Q: What are the two sequences?

A: The target is the sulfur carrier protein ThiS from Mogibacterium: MTAANKRIEGNRQIIKSIMKGGENLIKVNGKEIEYTSGMTVQDLVISLSYSTSCIAVERLGEIIPKKNYADTLINDGDKIEIVCLMGGG

The starting design is a 91-residue minibinder: PPRPPDFERDFHELRPPPEPGQSRPYTYRRRQEIAVYIIQEYLEDNGLDVPLTVEEVFEPQPNPGPEEPLVLTPRARELLREAAELAAAQQ

This is the structural model for those sequences.
Amino acid sequence: MTAANKRIEGNRQIIKSIMKGGENLIKVNGKEIEYTSGMTVQDLVISLSYSTSCIAVERLGEIIPKKNYADTLINDGDKIEIVCLMGGG
Amino acid sequence: PPRPPDFERDFHELRPPPEPGQSRPYTYRRRQEIAVYIIQEYLEDNGLDVPLTVEEVFEPQPNPGPEEPLVLTPRARELLREAAELAAAQQ
Repeated sequence: MTAANKRIEGNRQIIKSIMKGGENLIKVNGKEIEYTSGMTVQDLVISLSYSTSCIAVERLGEIIPKKNYADTLINDGDKIEIVCLMGGG
Repeated sequence: PPRPPDFERDFHELRPPPEPGQSRPYTYRRRQEIAVYIIQEYLEDNGLDVPLTVEEVFEPQPNPGPEEPLVLTPRARELLREAAELAAAQQ
């Protein structure tokens, strides 16, 4: 499937709308995503439209407890894995 | 609220994406650890405070490869069934 090409185009437009600054990039599930300085893990999960139910967020090999999502800041260059149990739908 | 997860089917999908180079693949043990975390949060969210180890949740598999499916123990299946019934009763 070529849906990845459409996401690459959308990512470039997001970078333009942020205007400037240094490199505010992280990897989520292997894809580069721009983030806003001060963004938390909770902000990231919501922005990617994940429910906070039945997911796990892993950063650098450590699972971040759900209670800490709002207090955990995204760092430049973070490599984040979001694992979601999605019912067959 | 969404329907409860289909844990047996969804655990087969709890493997790394098949796309090369996008995500670090999980070992079999790490997949088990992540699944136990998700299961424990699901049980707690539905009123079952039962601490579980990997060995209590998953059947032992000798020398599994990273793609080997996770297999729930009968106890874990029962606990998940109970949690799903409690979740349904909250509606």

Q: Where is the site?

A: It spans the target's strand residues I55, A56, E58 and E81 through G88, the terminal G89, and nearby loop and helix residues including N29, S49 to S51, S53, C54, I63 and K66. All structures and outcomes here are computed predictions, unchecked by experiment.

Q: The first candidate is P17V/P18Q, replacing strand and loop prolines in a binder with no reliable pose. How does its predicted binding compare with the start?

A: It binds far better and becomes the current lead. V17 pairs its backbone with target C84 and rests against M86, while Q18 grazes target N29, I82 and V83. Removing proline frees a backbone NH, which probably helps strand pairing, though neither replacement is tested alone.

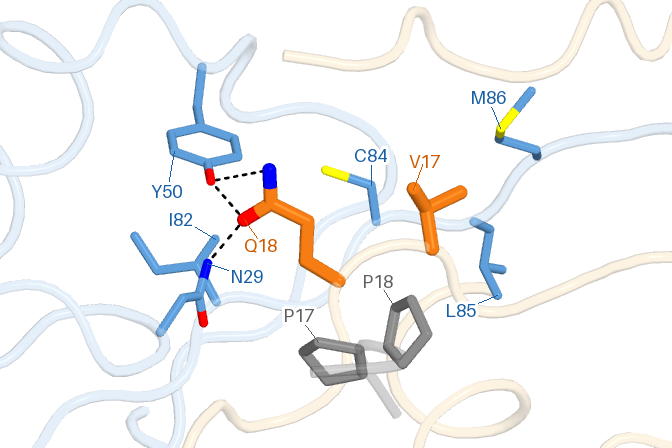
P17V/P18Q near target N29, C84 and M86, with old side chains gray, new ones orange and target residues blue. Here and below, any dashes link polar atoms that lie close in one sampled model; the text goes by what most predictions agree on, which may be fewer bonds.

Q: Should I expect Q18N, which shortens that lightly touching loop residue, to change binding?

A: Yes, for the worse, by prediction. N18 hydrogen-bonds to target N29 and touches Y50, but the pose shifts and the binder's P1 and P2 lose contacts. Glutamine's longer reach may suit the earlier arrangement.

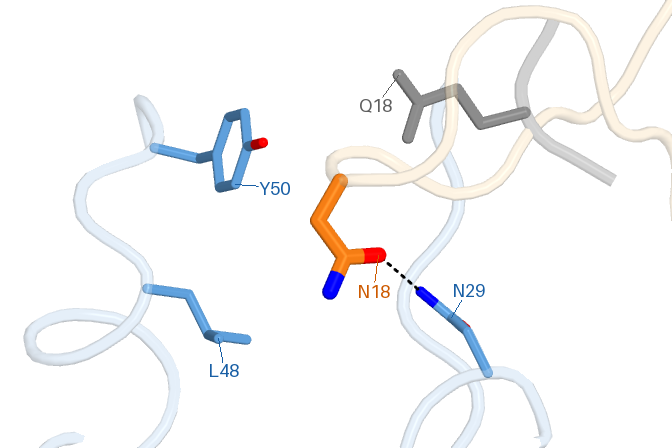
Q18N beside target N29, L48 and Y50.

Q: The binder's strand residue E13 pairs with target G88 and touches G89. What does E13Y do to binding?

A: It strengthens predicted binding and joins the lead. Y13 pairs with target M86 and packs against G88, while binder R9 gains contacts along the target's glycine tail. A flat ring may cover glycine better than a carboxylate does.

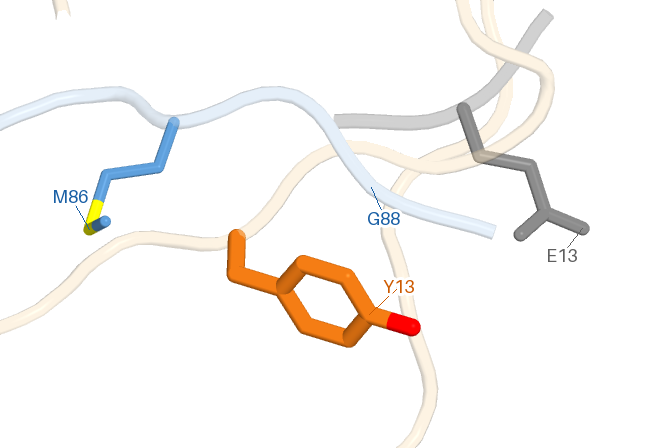
E13Y with target M86 and G88.

Q: Helix residue Y42 only brushes target C54. How does Y42W compare with the current lead?

A: It is predicted to bind worse. W42 packs against target C54 and binder F11 gains contacts, but R9 loses the tail. The larger ring may rearrange the neighboring contacts.

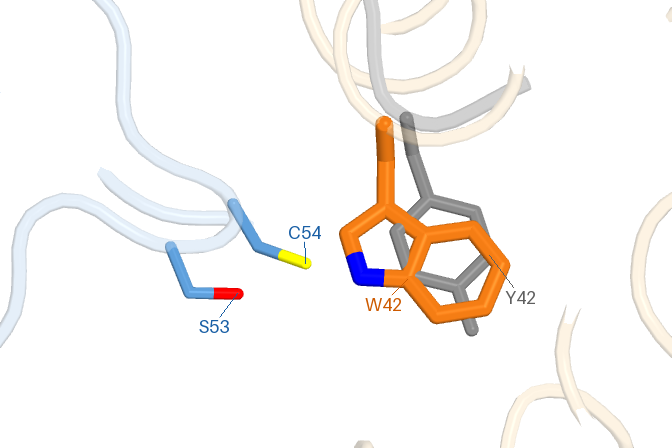
Y42W near target S53 and C54.

Q: In this lead, Y13 holds target M86 and G88, and Q18 hydrogen-bonds to the target's V28 backbone. Should I expect Y13S/Q18F to leave binding intact?

A: No, it is computed to be far worse. S13 just grazes target M86, and F18 scarcely meets N29 and E81. Both original hydrogen bonds disappear, so either replacement could be responsible.

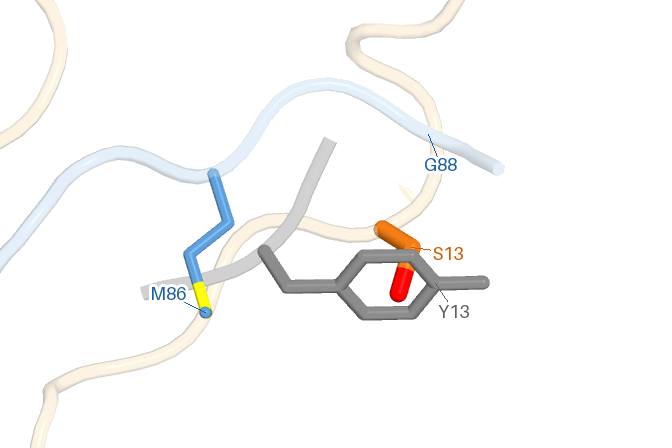
Y13S, from Y13S/Q18F, with target M86 and G88.

Q: Loop residue F11 pairs with target G88 and touches G89, while Y13 pairs with M86. What does F11P/Y13Q do?

A: It greatly weakens predicted binding. P11 makes no lasting contact, and Q13 only skims target C84 and M86. Proline cannot donate a backbone hydrogen bond, which may matter, but the tyrosine is also gone.

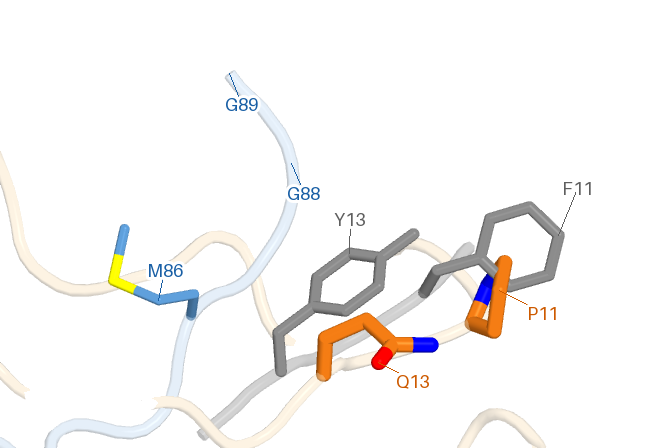
F11P/Y13Q by target M86, G88 and G89.

Q: In the binder's loop, E19 makes a backbone hydrogen bond to target K31, and Y26 hydrogen-bonds to target E58 and packs on E58 and E81. How does E19K/Y26L compare?

A: Modelled binding is worse. K19 keeps the backbone bond, but L26 hardly reaches target E58. Losing tyrosine's hydroxyl is a plausible cause, although the charge reversal may contribute.

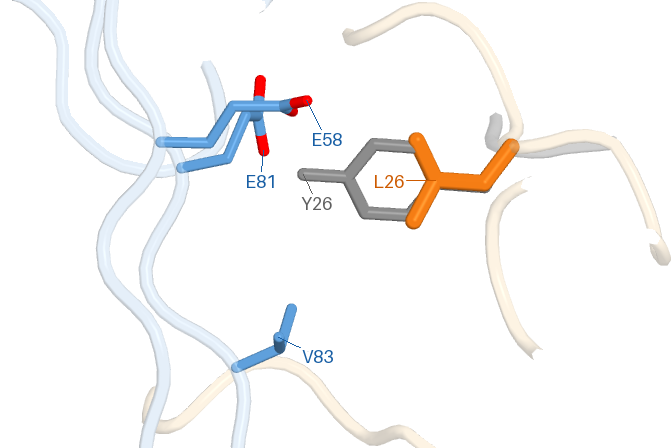
Y26L, from E19K/Y26L, near target E58, E81 and V83.

Q: Loop residue D10 grazes target G88, and helix residue I38 lies against target C54, I55, A56 and L85. Should I expect D10L/I38P to change binding?

A: Yes, the prediction is far worse, with no dependable pose. Proline probably disrupts the helix and its hydrophobic packing, though D10L cannot be cleared.

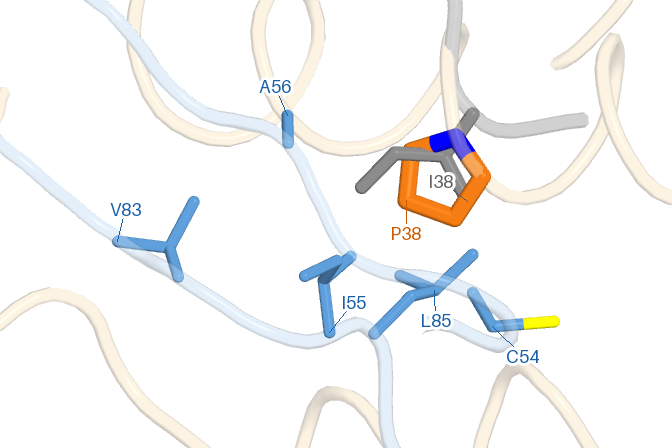
I38P, from D10L/I38P, with target C54, I55, A56, V83 and L85.

Q: Strand residue P16 touches target N29. What does P16L do?

A: It strengthens predicted binding and is carried forward. L16 packs against target V83. Binder R9 leaves the tail, while P1 and P4 gain contacts with target S49, S51 and S53. Leucine likely fits a strand better and offers valine a hydrophobic partner.

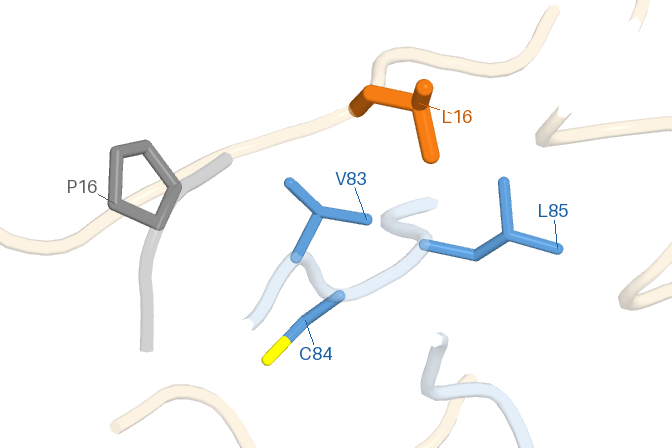
P16L beside target V83, C84 and L85.

Q: Now D10 brushes target G89, and Q18 hydrogen-bonds to target E81 and packs on V83. How does D10I/Q18Y compare with the current lead?

A: It is predicted to bind far worse, and no reliable pose emerges. Tyrosine may be a poor substitute for the amide, or the loop may need its aspartate; the pair cannot tell us which.

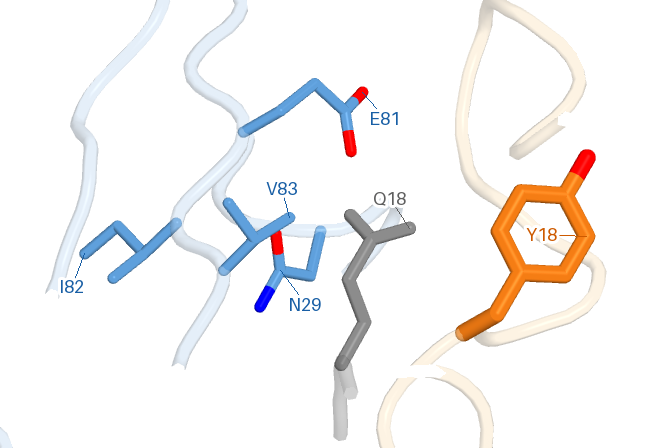
Q18Y, from D10I/Q18Y, near target N29, E81, I82 and V83.

Q: Should I expect L16K, at the strand position resting on target V83, to leave binding intact?

A: No, predicted binding is far worse. K16 touches target N29 and V83 and forms a salt bridge with E81, but the pose shifts and binder P1 and P2 lose contacts. The charge pair may favor a poorer overall fit.

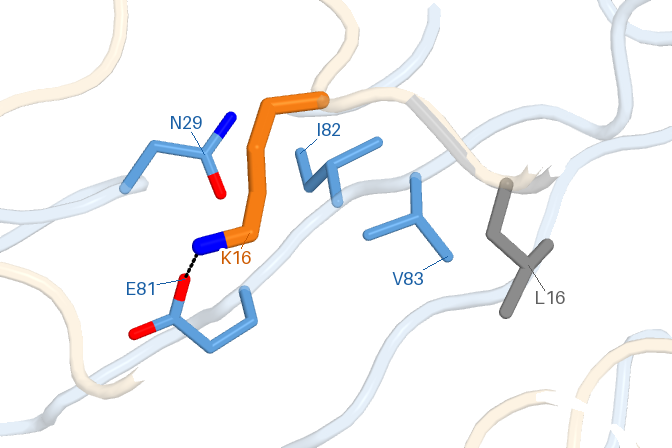
L16K with target N29, E81, I82 and V83.

Q: Loop residue F7 barely reaches target C54. What does F7I do?

A: It weakens computed binding. I7 packs against target C54, yet binder P1 and P2 lose contacts with target S49, C84 and M86. The ring may help shape the binder's N-terminal loop.

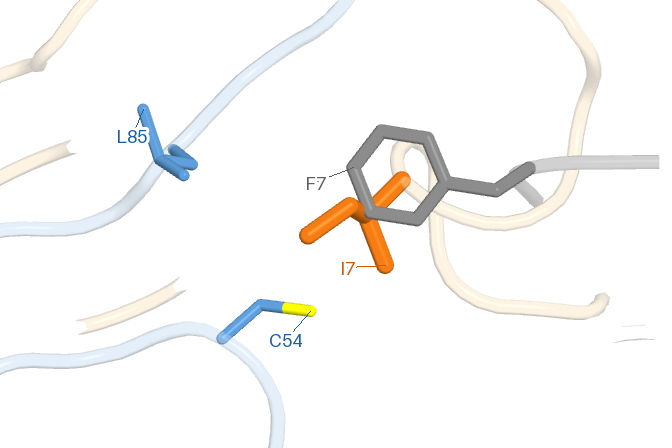
F7I near target C54 and L85.

Q: Y13 now pairs with target G88 and covers G88 and G89. Loop residue R24 salt-bridges target E58 and has packing and a backbone bond with E81. How does Y13L/R24K compare?

A: It is expected to bind worse. K24 keeps the same contacts, and L13 keeps the pairing but packs only on G89. Reduced coverage of the tail may matter, although the replacements are not separated.

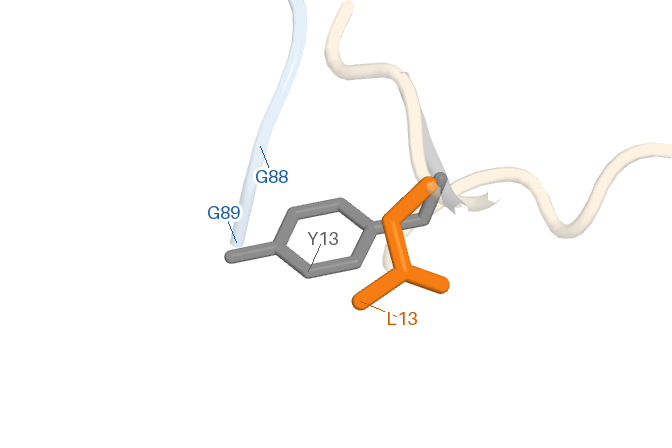
Y13L, from Y13L/R24K, by target G88 and G89.

Q: Loop residue P5 packs on target C54 and L85, and L16 on V83. Should I expect P5F/L16F to change binding?

A: Yes, greatly for the worse in the prediction. Both rings keep those partners and F16 adds target L85, but binder P1 and P4 lose contacts. Extra bulk or lost proline rigidity may displace the N-terminus.

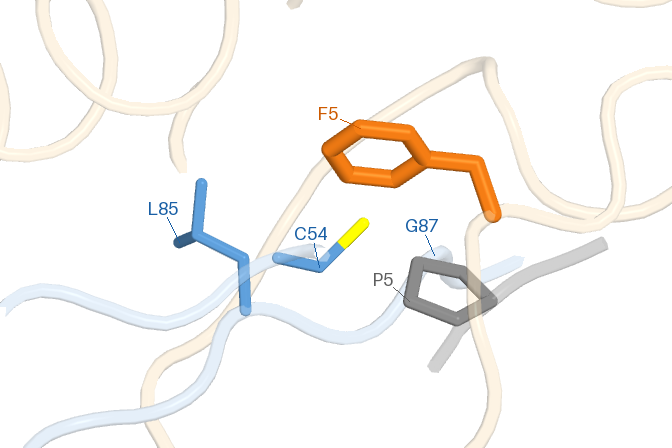
P5F, from P5F/L16F, with target C54, L85 and G87.

Q: F7 grazes target C54, and loop residue S23 grazes target N29 and E81. What does F7E/S23Y do?

A: It sharply weakens predicted binding. Neither new residue holds a target contact, and binder P1 and P2 lose contacts. As with F7I, the loop may miss its ring, but S23Y could share the blame.

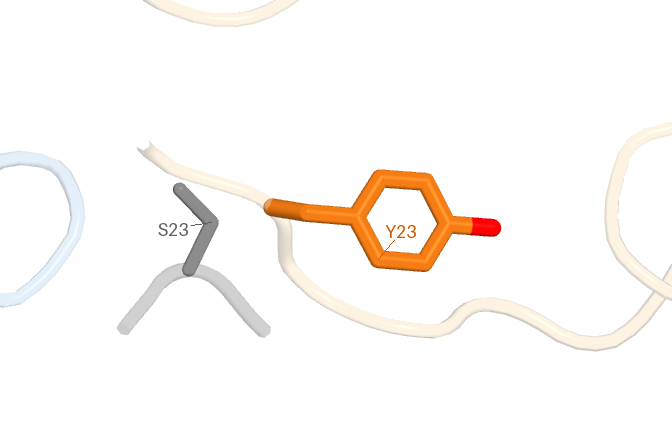
S23Y, from F7E/S23Y, with no target residue close enough to draw.

Q: How does P5E, replacing the proline against target C54 and L85, compare with the current lead?

A: Modelled binding is worse. E5 finds no stable partner, and binder P1 and P2 again lose contacts. A flexible, charged residue probably suits this hydrophobic patch poorly.

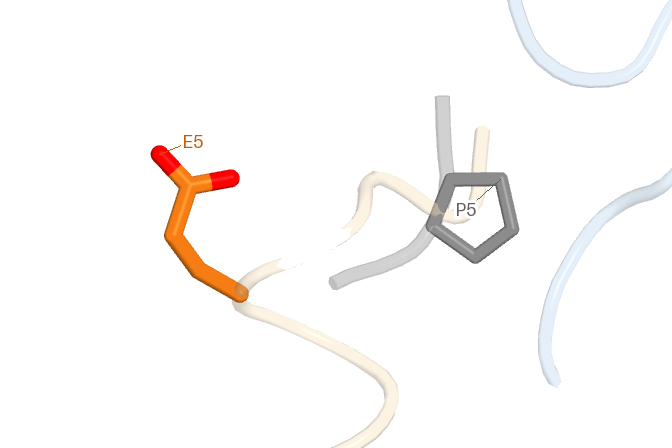
P5E, with no target residue close enough to draw.

Q: Loop residue P4 sits against target S51 and S53. Should I expect P4K to leave binding intact?

A: No, it is predicted to worsen it. K4 touches target C54 instead of the serines. Proline's compact, rigid ring may position this segment better.

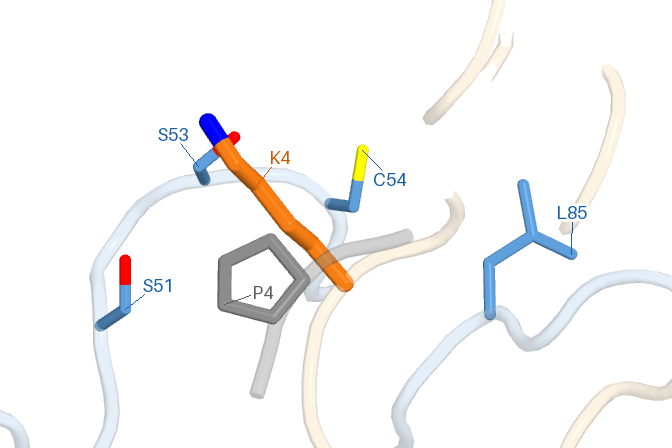
P4K near target S51, S53, C54 and L85.

Q: Which design is best overall?

A: The one carrying E13Y/P16L/P17V/P18Q, which has a confidently modelled interface and is predicted to bind far better than the start: PPRPPDFERDFHYLRLVQEPGQSRPYTYRRRQEIAVYIIQEYLEDNGLDVPLTVEEVFEPQPNPGPEEPLVLTPRARELLREAAELAAAQQ

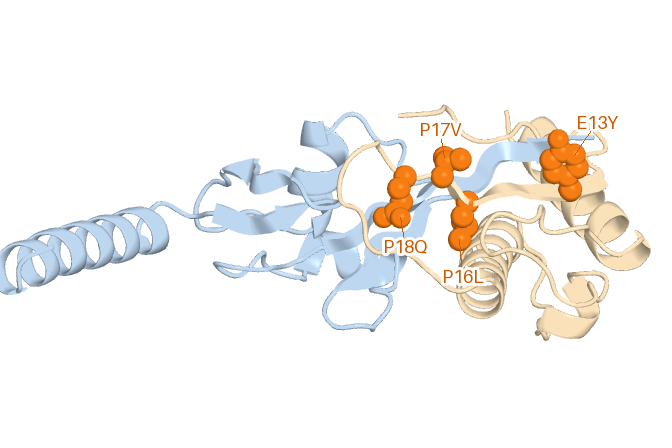
The final complex, with the target pale blue, the binder pale orange and side chains that differ from the start as orange spheres.

Q: What does this target want from a binder?

A: The predictions favor a proline-free strand running along the target's C-terminus, with binder H12, Y13, R15 and V17 pairing with the backbones of target G88, M86 and C84. They favor tyrosine at 13 over the glycine tail, leucine at 16 against target V83, valine at 17 against M86, and glutamine at 18 reaching E81.

Around that strand, binder R24, Y26 and R30 offer positive charges or a hydroxyl to target E58. On the helix, I34, Y37 and I38 cover hydrophobic target residues including I63, A56 and L85, while D45 pairs with target K66. Many of these are not varied alone, so their roles are inferred from contacts.

The predictions also favor keeping the binder's N-terminal prolines and F7. They argue against charge at 4, 5 or 16, a shorter amide at 18, tryptophan at 42 and probably proline at 38. A new local contact, even a salt bridge, often comes with weaker predicted binding when contacts elsewhere are lost.